# A minibinder against a DUF3990 domain-containing protein

The target is a DUF3990 domain-containing protein from Bacillaceae.

Target sequence: MPTFVGYHGTKRSDARRIEQTNFVISPKIGWLGKGAYFFEENSILAESWAHYKYGTSIEVLETVLEVPQDKIFDVSHPYSNDTRDFYEARDELIEIMVENGIDLEEEKSQLEGKVLDFICNKRGILLVRAYTYTYQENDRKDNRRLFSRFSNGIELCAKHNGIIKKKQILTSKTG

Starting binder sequence: MTKEKLEALVARLNKRIAELEKMPQTAPVKFEIDFLKFVLEVDTTNFIYADDERFDDNPGLDK

Predicted structure:
């Protein structure tokens, strides 16, 4: 059983509620579809992201996810079968959308999340894994608008909270 | 998306689904039906919750 360590940064009150109960899968769609989102292995990215979004009153949850290999959809590698399947589905779904008068400009921010969720629903996928670039403080400091094409992180999107086996708020530095 | 655009989309996609359901249920036909039903579900959900403040702070979309 593949196991992942995921980090989730959010407001302190929400982090405490999640630790005591569980993640709630939002009806809103993110870039990897609906689900609970995590940075794989790198708590500093989760902390930076949460600080940027919410300021100083944040926490980072450390989680352990357990997912059967055949329930993982992994688009991190450009030449993998999953990535090929993603782009084949994406092309076909774009054409169906155009044929049916669906406005791609209105949909484009959610297009790939919708493609992923369609695949996930059909294949019973529980986890989507993708490389990402998360903005760094130096990218945004002093009104900078910098970005890199090179990945600095891995994002996990858990499609069901049942795969989240453990969760706890990271204490600040133990050392 | 406006309510009017959503209602027009729903009507158009339901009509197309009905047409496809009358066709032989080949793999491409089934695929399109499945996707159009999925789009209806997602877009109505997105419209219902687009500005819902209860989900603005939803931890699931945080990371």
């Amino acid at each position: 059983m593949p196991t992942f360590v995921g980090y989730h940064g959010t407001k302190r009150s929400d982090a405490r509620r999640i630790e005591q109960t569980n993640f709630v899968i939002s009806p809103k769609i993110g870039w990897l579809g609906k689900g609970a989102y995590f940075f794989e292995e790198n708590s500093i990215l989760a902390e930076s992201w949460a600080h940027y979004k919410y300021g100083t009153s944040i926490e980072v949850l450390e989680t352990v996810l357990e997912v059967p290999q055949d329930k993982i959809f992994d688009v991190s590698h450009p030449y993998s079968n999953d990535t090929r399947d993603f782009y084949e589905a994406r092309d076909e779904l774009i054409e169906i959308m155009v044929e049916n008068g669906i406005d791609l400009e209105e949909e484009k921010s959610q297009l790939e999340g919708k493609v992923l969720d369609f695949i996930c629903n059909k294949r019973g996928i529980l986890l989507v894994r993708a490389y990402t670039y998360t903005y760094q403080e130096n990218d945004r400091k002093d009104n900078r608008r910098l970005f890199s094409r090179f990945s600095n992180g891995i994002e996990l999107c858990a499609k069901h909270n049942g795969i989240i086996k453990k969760k706890q708020i990271l204490t600040s530095k133990t050392g | 998306m406006t309510k009017e655009k959503l209602e027009a989309l729903v009507a158009r996609l339901n009509k197309r689904i009905a047409e496809l359901e009358k066709m032989p249920q080949t793999a491409p036909v089934k695929f399109e039906i499945d996707f159009l039903k999925f789009v209806l579900e997602v877009d109505t959900t997105n419209f219902i919750y687009a500005d819902d403040e209860r989900f603005d702070d939803n931890p699931g979309l945080d990371k």

All structures here are computed, and every statement about binding rests on a prediction for the modelled interface rather than on a measurement.

## The binder's first helix and outlying contacts

Round 1 makes two changes to the starting binder, our initial reference. Lys5Trp replaces a first-helix lysine that forms a salt bridge with the target's Glu106, and Phe55Gln replaces a ring in the C-terminal tail that rests on the target's Pro27 and Lys28. Predicted affinity decreases, and both are dropped. The variant cannot be placed reliably, so the lost charge pair and the lost ring are both suspects.

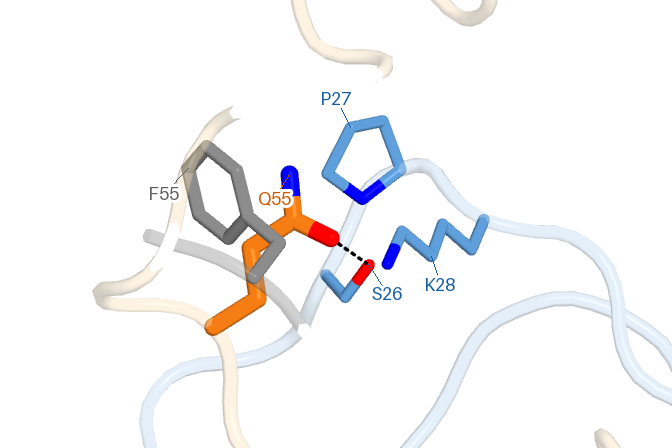
Phe55Gln near Ser26, Pro27 and Lys28, with the old side chain gray, the new one orange and target residues blue. The close-ups each come from a single predicted structure, whose polar contacts are dashed; only those that persist from model to model count as bonds in the text.

Round 2 combines Phe31Lys and Gly60Leu. Phe31, on the second helix, lies against the target's Glu92, Leu93, Ile96 and Phe118, while Gly60 in the tail hydrogen-bonds backbone to backbone with the target's Tyr37. The calculation disfavors the pair, and the reference stands. There is no trustworthy pose, but a charge on a largely hydrophobic patch could be costly, as could bulk in place of glycine.

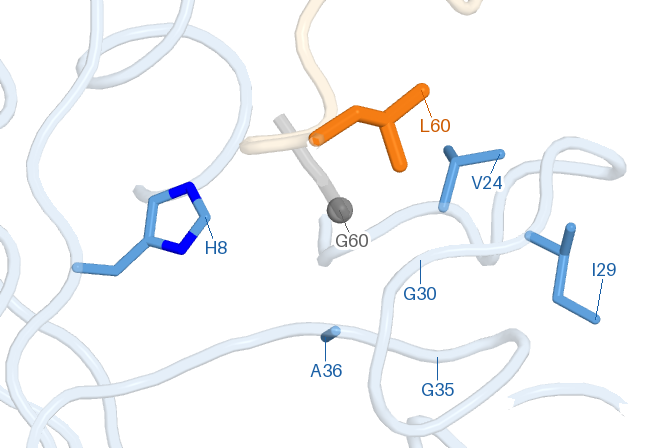
Gly60Leu, with the variant laid onto the earlier pose, near target residues including His8, Val24, Ile29 and Gly30.

In round 3, Arg16Ile replaces a first-helix residue that only grazes the target's Asn100. The change is predicted to weaken binding and is discarded. The pose becomes uncertain, and so marginal a contact does not explain the loss.

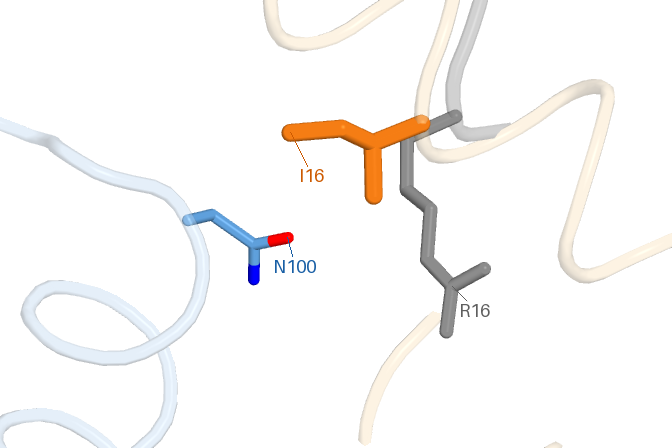
Arg16Ile beside the target's Asn100.

Round 4 tries Arg12Tyr with Lys63Asn. Arg12 hydrogen-bonds to the target backbone at Asn100 and Gly101. Lys63, the binder's C-terminal residue, bonds through its backbone to the target's Gly9, lies against Tyr37, Phe39 and Trp49, and forms a salt bridge with Glu155. Predicted affinity is much lower, so neither is kept. No dependable pose emerges, and either long, positive side chain might be the one that is missed.

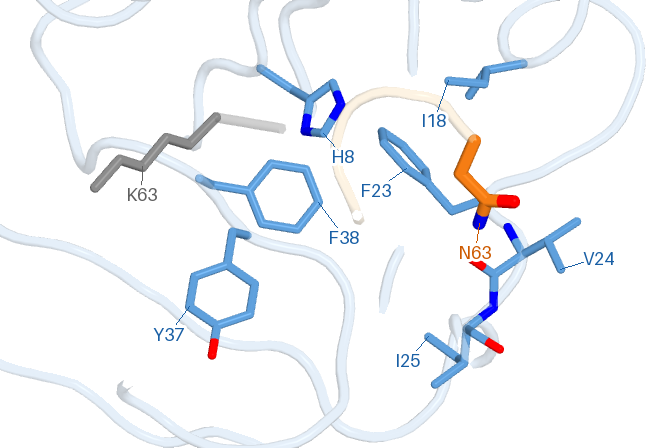
Lys63Asn, with the variant laid onto the earlier pose, near target residues including His8, Ile18, Tyr37 and Phe38.

Round 5 pairs Arg12Leu, removing the same backbone-binding arginine, with Asp34Tyr. Asp34, on the second helix, touches the target's Phe118 and forms a salt bridge with Lys122. The pair is computed to be strongly unfavorable and is set aside, again without a reliable pose. Both large losses involve Arg12, which suggests that its hydrogen bonds matter, though it is never changed alone.

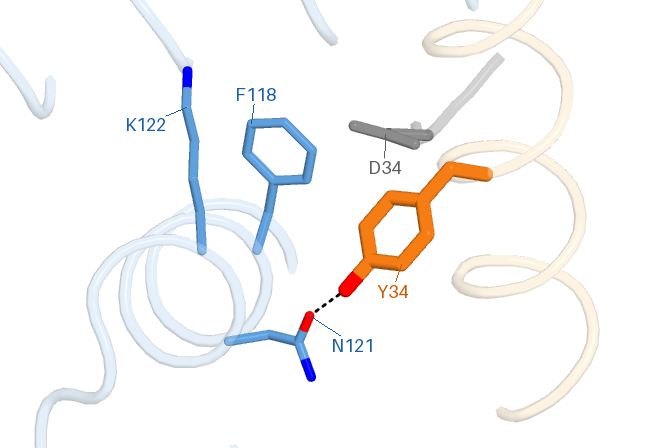
Asp34Tyr with the target's Phe118, Asn121 and Lys122.

## The second helix and the surface it covers

Round 6 introduces Asn14Thr, at a first-helix position with no lasting target contact, and Phe31Leu, on the target's patch of Glu92, Leu93, Ile96 and Phe118. Predicted affinity increases, and this variant becomes the reference. Thr14 stays out of the interface, Leu31 keeps Ile96 and Phe118, and the binder's Pro59 leaves the target's Ile18. The patch seems not to need a ring here, but the contacts do not explain the gain, and neither change can claim it alone.

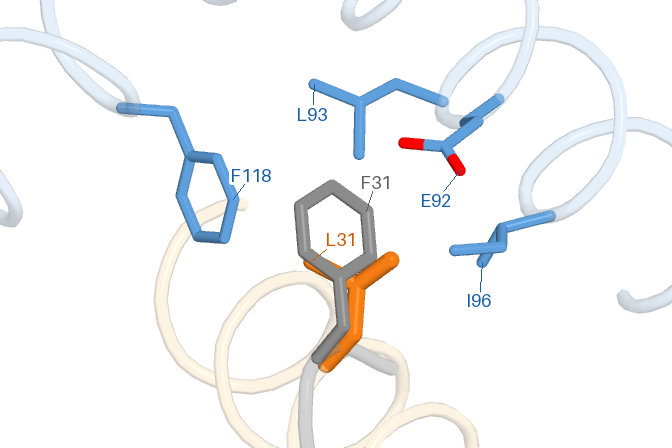
Phe31Leu against the target's Glu92, Leu93, Ile96 and Phe118.

Round 7 is Leu36Tyr, at a residue resting on the target's Ile96 and Asn100. The calculation disfavors it, and leucine stays. Tyr36 keeps those neighbors and adds hydrogen bonds to Asn100 and the Ile96 backbone, while new bonds also form at the binder's Arg16 and Asp57. However, the binder's Arg12 loses the target's Gly101, Leu13 loses Asn100, and Leu31 loses Ile96. The larger ring may gain its bonds at the expense of the surrounding fit.

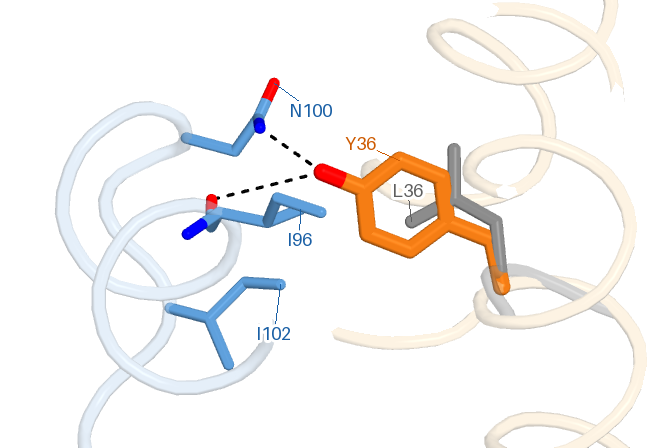
Leu36Tyr beside the target's Ile96, Asn100 and Ile102.

In round 8, Asn46Gln lengthens a second-helix side chain that hydrogen-bonds to the target's Gln110. The change is predicted to strengthen binding and is carried forward. Gln46 retains Gln110, lies against the target's Lys28 and Ile29, and bonds to the Ile29 backbone. The extra methylene probably lets the amide reach this loop, outweighing the contacts lost between the binder's Val42 and Phe55 and the target's Lys114 and Lys28, respectively.

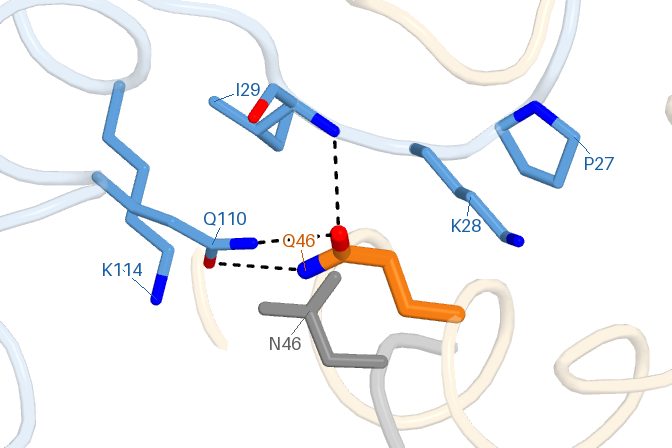
Asn46Gln with the target's Pro27, Lys28, Ile29, Gln110 and Lys114.

## The target's Ile102, its Lys28 loop and the binder's tail

Round 9 tests Leu9Met on the first helix, where leucine touches the target's Ile102. Predicted affinity is essentially unchanged, and the reference keeps Leu9. Methionine makes no persistent contact, which suggests that this hydrophobic touch contributes little by itself.

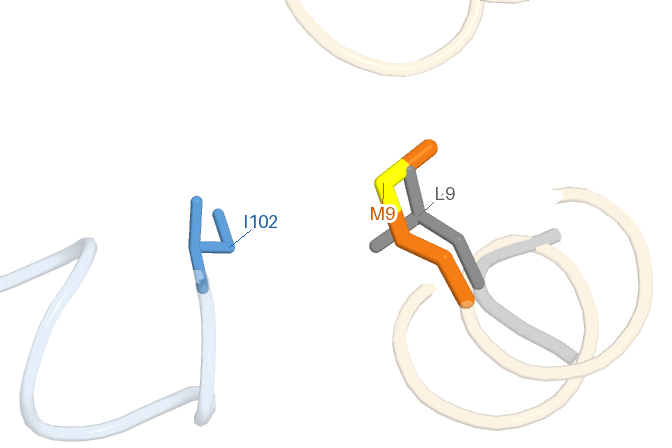
Leu9Met near the target's Ile102.

Round 10 makes Pro59Glu in the tail, where proline at this stage has no stable target contact. The calculation is indifferent, and the change is not adopted. Glu59 finds no partner either, consistent with an exposed position in this pose.

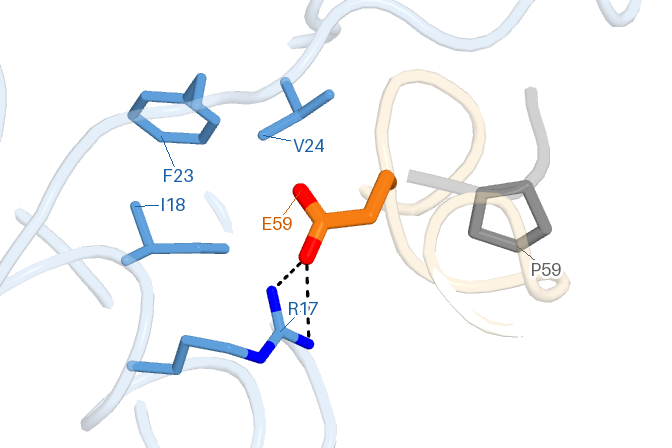
Pro59Glu, with the old binder laid onto the new pose, near the target's Arg17, Ile18, Phe23 and Val24.

Round 11 is Gln46Leu, replacing the amide that lies along the target's Lys28 and Ile29 and bonds to Gln110 and the Ile29 backbone. Predicted affinity is lower, so glutamine remains. Leu46 touches only Lys28. The tail also rearranges, with Asp56 gaining the target's Arg17, Ile18 and Val24 while Asp62 loses Thr10 and Tyr54. Taken with asparagine, this suggests that position 46 needs both reach and hydrogen bonding.

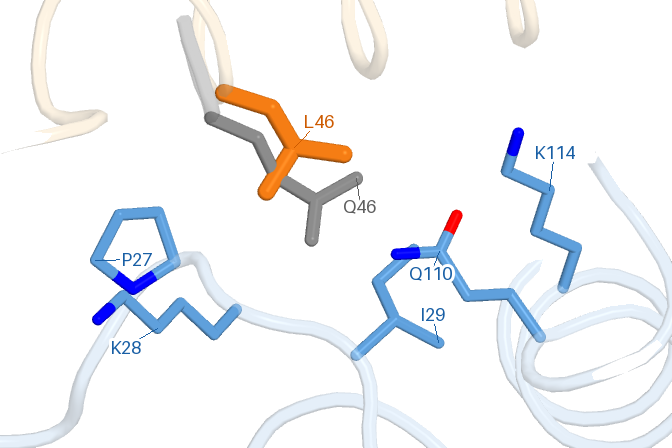
Gln46Leu with the target's Pro27, Lys28, Ile29, Gln110 and Lys114.

Round 12 combines Pro59Thr, at the unengaged proline, with Lys63Tyr, at the lysine that sits among the target's Tyr37, Phe39 and Trp49 and pairs with Glu155. Predicted affinity stays about level, and the reference is retained. The pose shifts, putting Thr59 on the target's Lys28 and Tyr63 on Tyr135. The binder's Arg54, Asp56 and Asn58 gain contacts while Asp62 loses its polar ones to the target's Thr10, Lys53 and Tyr54. The tail appears to have comparable alternative arrangements, so Lys63 is not indispensable.

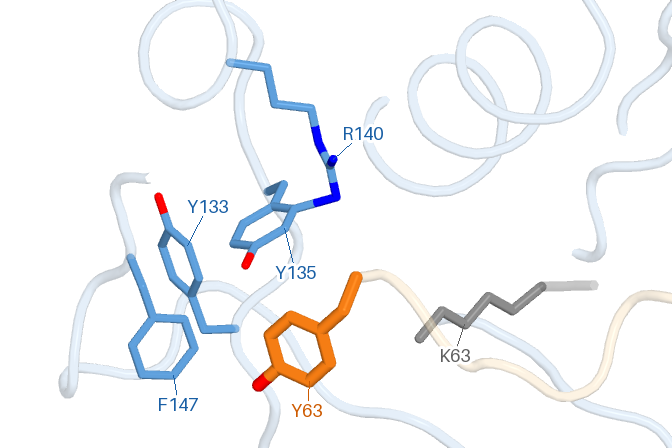
Lys63Tyr, with the old binder laid onto the new pose, near the target's Tyr133, Tyr135, Arg140 and Phe147.

In round 13, Leu9Lys replaces the leucine on the target's Ile102. This is computed to be favorable and joins the reference. Lys9 still touches Ile102 and adds a salt bridge to the target's Glu107, despite the positive Lys114 nearby. Since methionine brings no gain, the charge is the likely benefit. The tail moves too, however, bringing Asn58 onto the target's Tyr37 and Pro59 onto Tyr37 and Phe39, while Asp62 leaves Thr10 and Trp49.

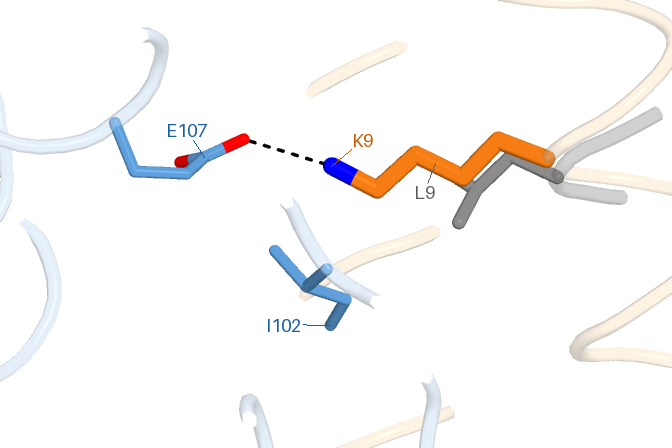
Leu9Lys with the target's Ile102 and Glu107.

## The end of the second helix and the tail beyond it

Round 14 makes two second-helix changes: Leu40Ile, where there is no lasting target contact, and Val42Thr, where valine now touches the target's Ile29. Predicted affinity is higher, and both are carried forward. Ile40 remains unengaged, while Thr42 touches Ile29 and Lys114. The binder's Gln46 trades Gln110 for a bond to the Pro27 backbone, and Tyr49 gains packing and a backbone hydrogen bond with Lys28. Closer seating on this target loop may explain the gain, though the two changes cannot be separated.

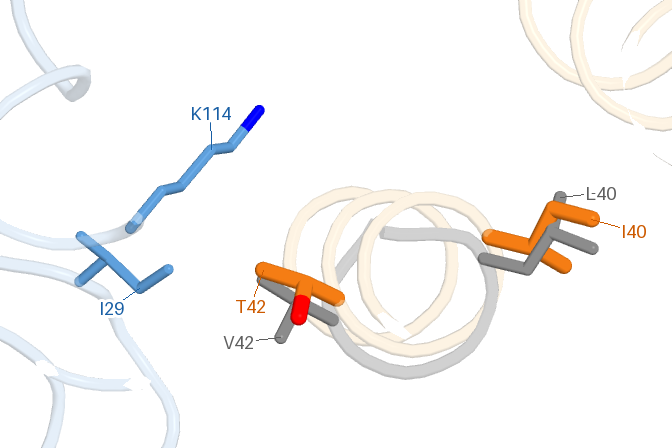
Val42Thr and Leu40Ile, with the target's Ile29 and Lys114.

Round 15 tries Asp51Glu, at a tail residue with no regular target partner. Predicted affinity hardly moves, and aspartate stays. The longer side chain has the same charge and still reaches nothing, so there is little reason to expect a difference.

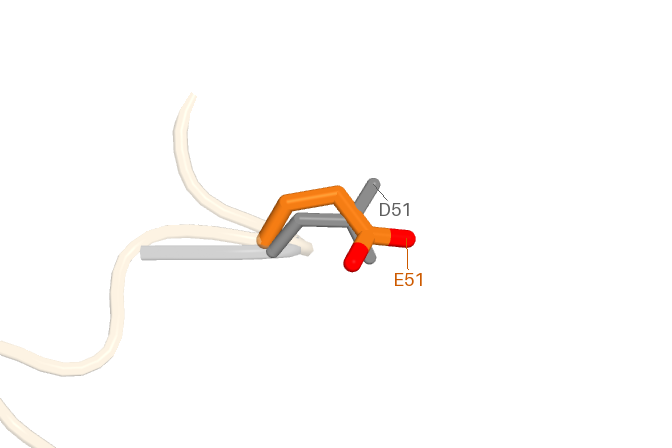
Asp51Glu, with no target residue close enough to be drawn.

Round 16 is Asp57Leu. In the current reference, this aspartate hydrogen-bonds to the target's His8 and Thr10, lies against Thr10 and Tyr54, and bonds to Tyr54 through its backbone. The change is predicted to weaken binding and is dropped. Leu57 makes only a backbone bond to His8 and a contact with the target's Asp14. This polar site probably wants a hydrogen-bond acceptor that leucine's side chain cannot supply.

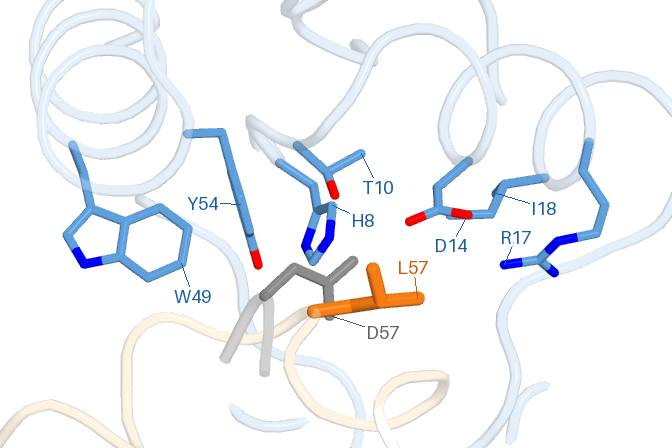
Asp57Leu among target residues including His8, Thr10, Asp14 and Tyr54.

Round 17 combines Tyr49Glu and Lys63Leu. Tyr49 covers the target's Pro27 and Lys28, while Lys63 now rests on Trp31, bonds to Thr132 and the Tyr133 backbone, and pairs with Glu155. Predicted affinity decreases, and the reference holds. Glu49 keeps only Pro27, and Leu63 has no stable contact. The binder's Thr42, Gln46 and Asp52 also lose contacts with the target's Lys114, Pro27 and Lys28, respectively. A looser hold on the loop, a released terminus, or both could be responsible.

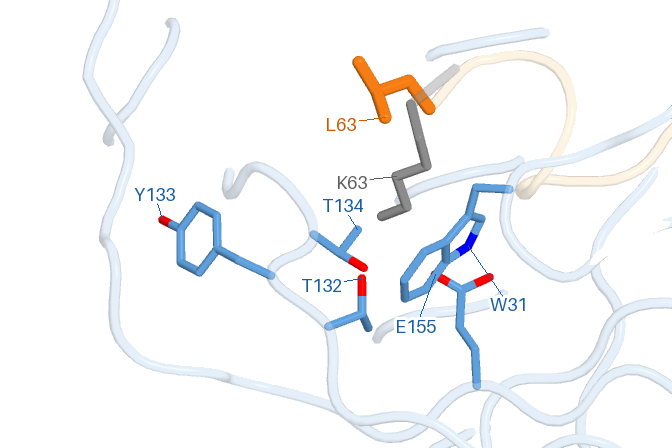
Lys63Leu near the target's Trp31, Thr132, Tyr133, Thr134 and Glu155.

## What the target wants

The best design is the round 14 reference, carrying Leu9Lys, Asn14Thr, Phe31Leu, Leu40Ile, Val42Thr and Asn46Gln. Its predicted affinity is far higher than that of the start, and its interface is modelled with confidence.

Final binder sequence: MTKEKLEAKVARLTKRIAELEKMPQTAPVKLEIDFLKFVIETDTTQFIYADDERFDDNPGLDK

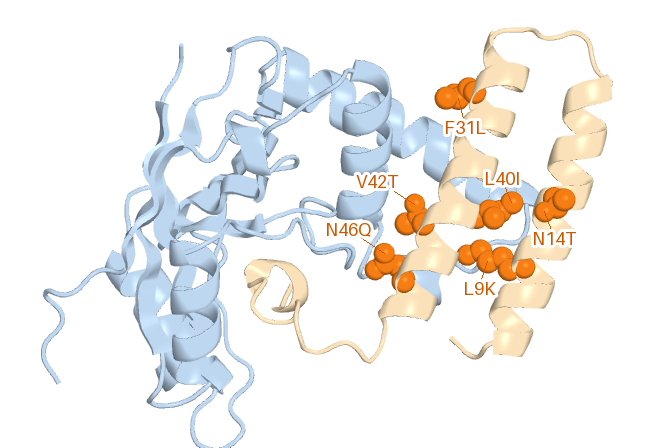
The final complex, with the target pale blue, the binder pale orange and side chains that differ from the start as orange spheres.

The predictions favor a hydrophobic second-helix face, with the binder's Leu31, Phe35, Leu36 and Phe38 covering the target's surface around Leu93, Ile96, Met97 and Phe118. Phe35 and Phe38 are never varied, so their role is inferred from contacts alone. Around that face, the binder's Lys5, Lys9, Asp34 and Asp43 meet opposite charges on the target's Glu106, Glu107, Lys122 and Lys114, and Arg12 bonds to the Asn100 backbone.

At the target's Pro27 to Ile29 loop, the calculation prefers a long amide at binder position 46, accompanied in the best design by Thr42 and the rings of Tyr49 and Phe55. In the tail, it favors a hydrogen-bonding aspartate at 57. Lys63 pairs with the target's Glu155, but the tail rearranges readily, and its contacts are less certain.

The clearest things to avoid, by these predictions, are leucine at the polar positions 46 and 57, a bulky tyrosine at 36 and isoleucine at 16. Replacing Arg12 or putting a charge at 31 also looks risky, although that evidence comes only from paired changes.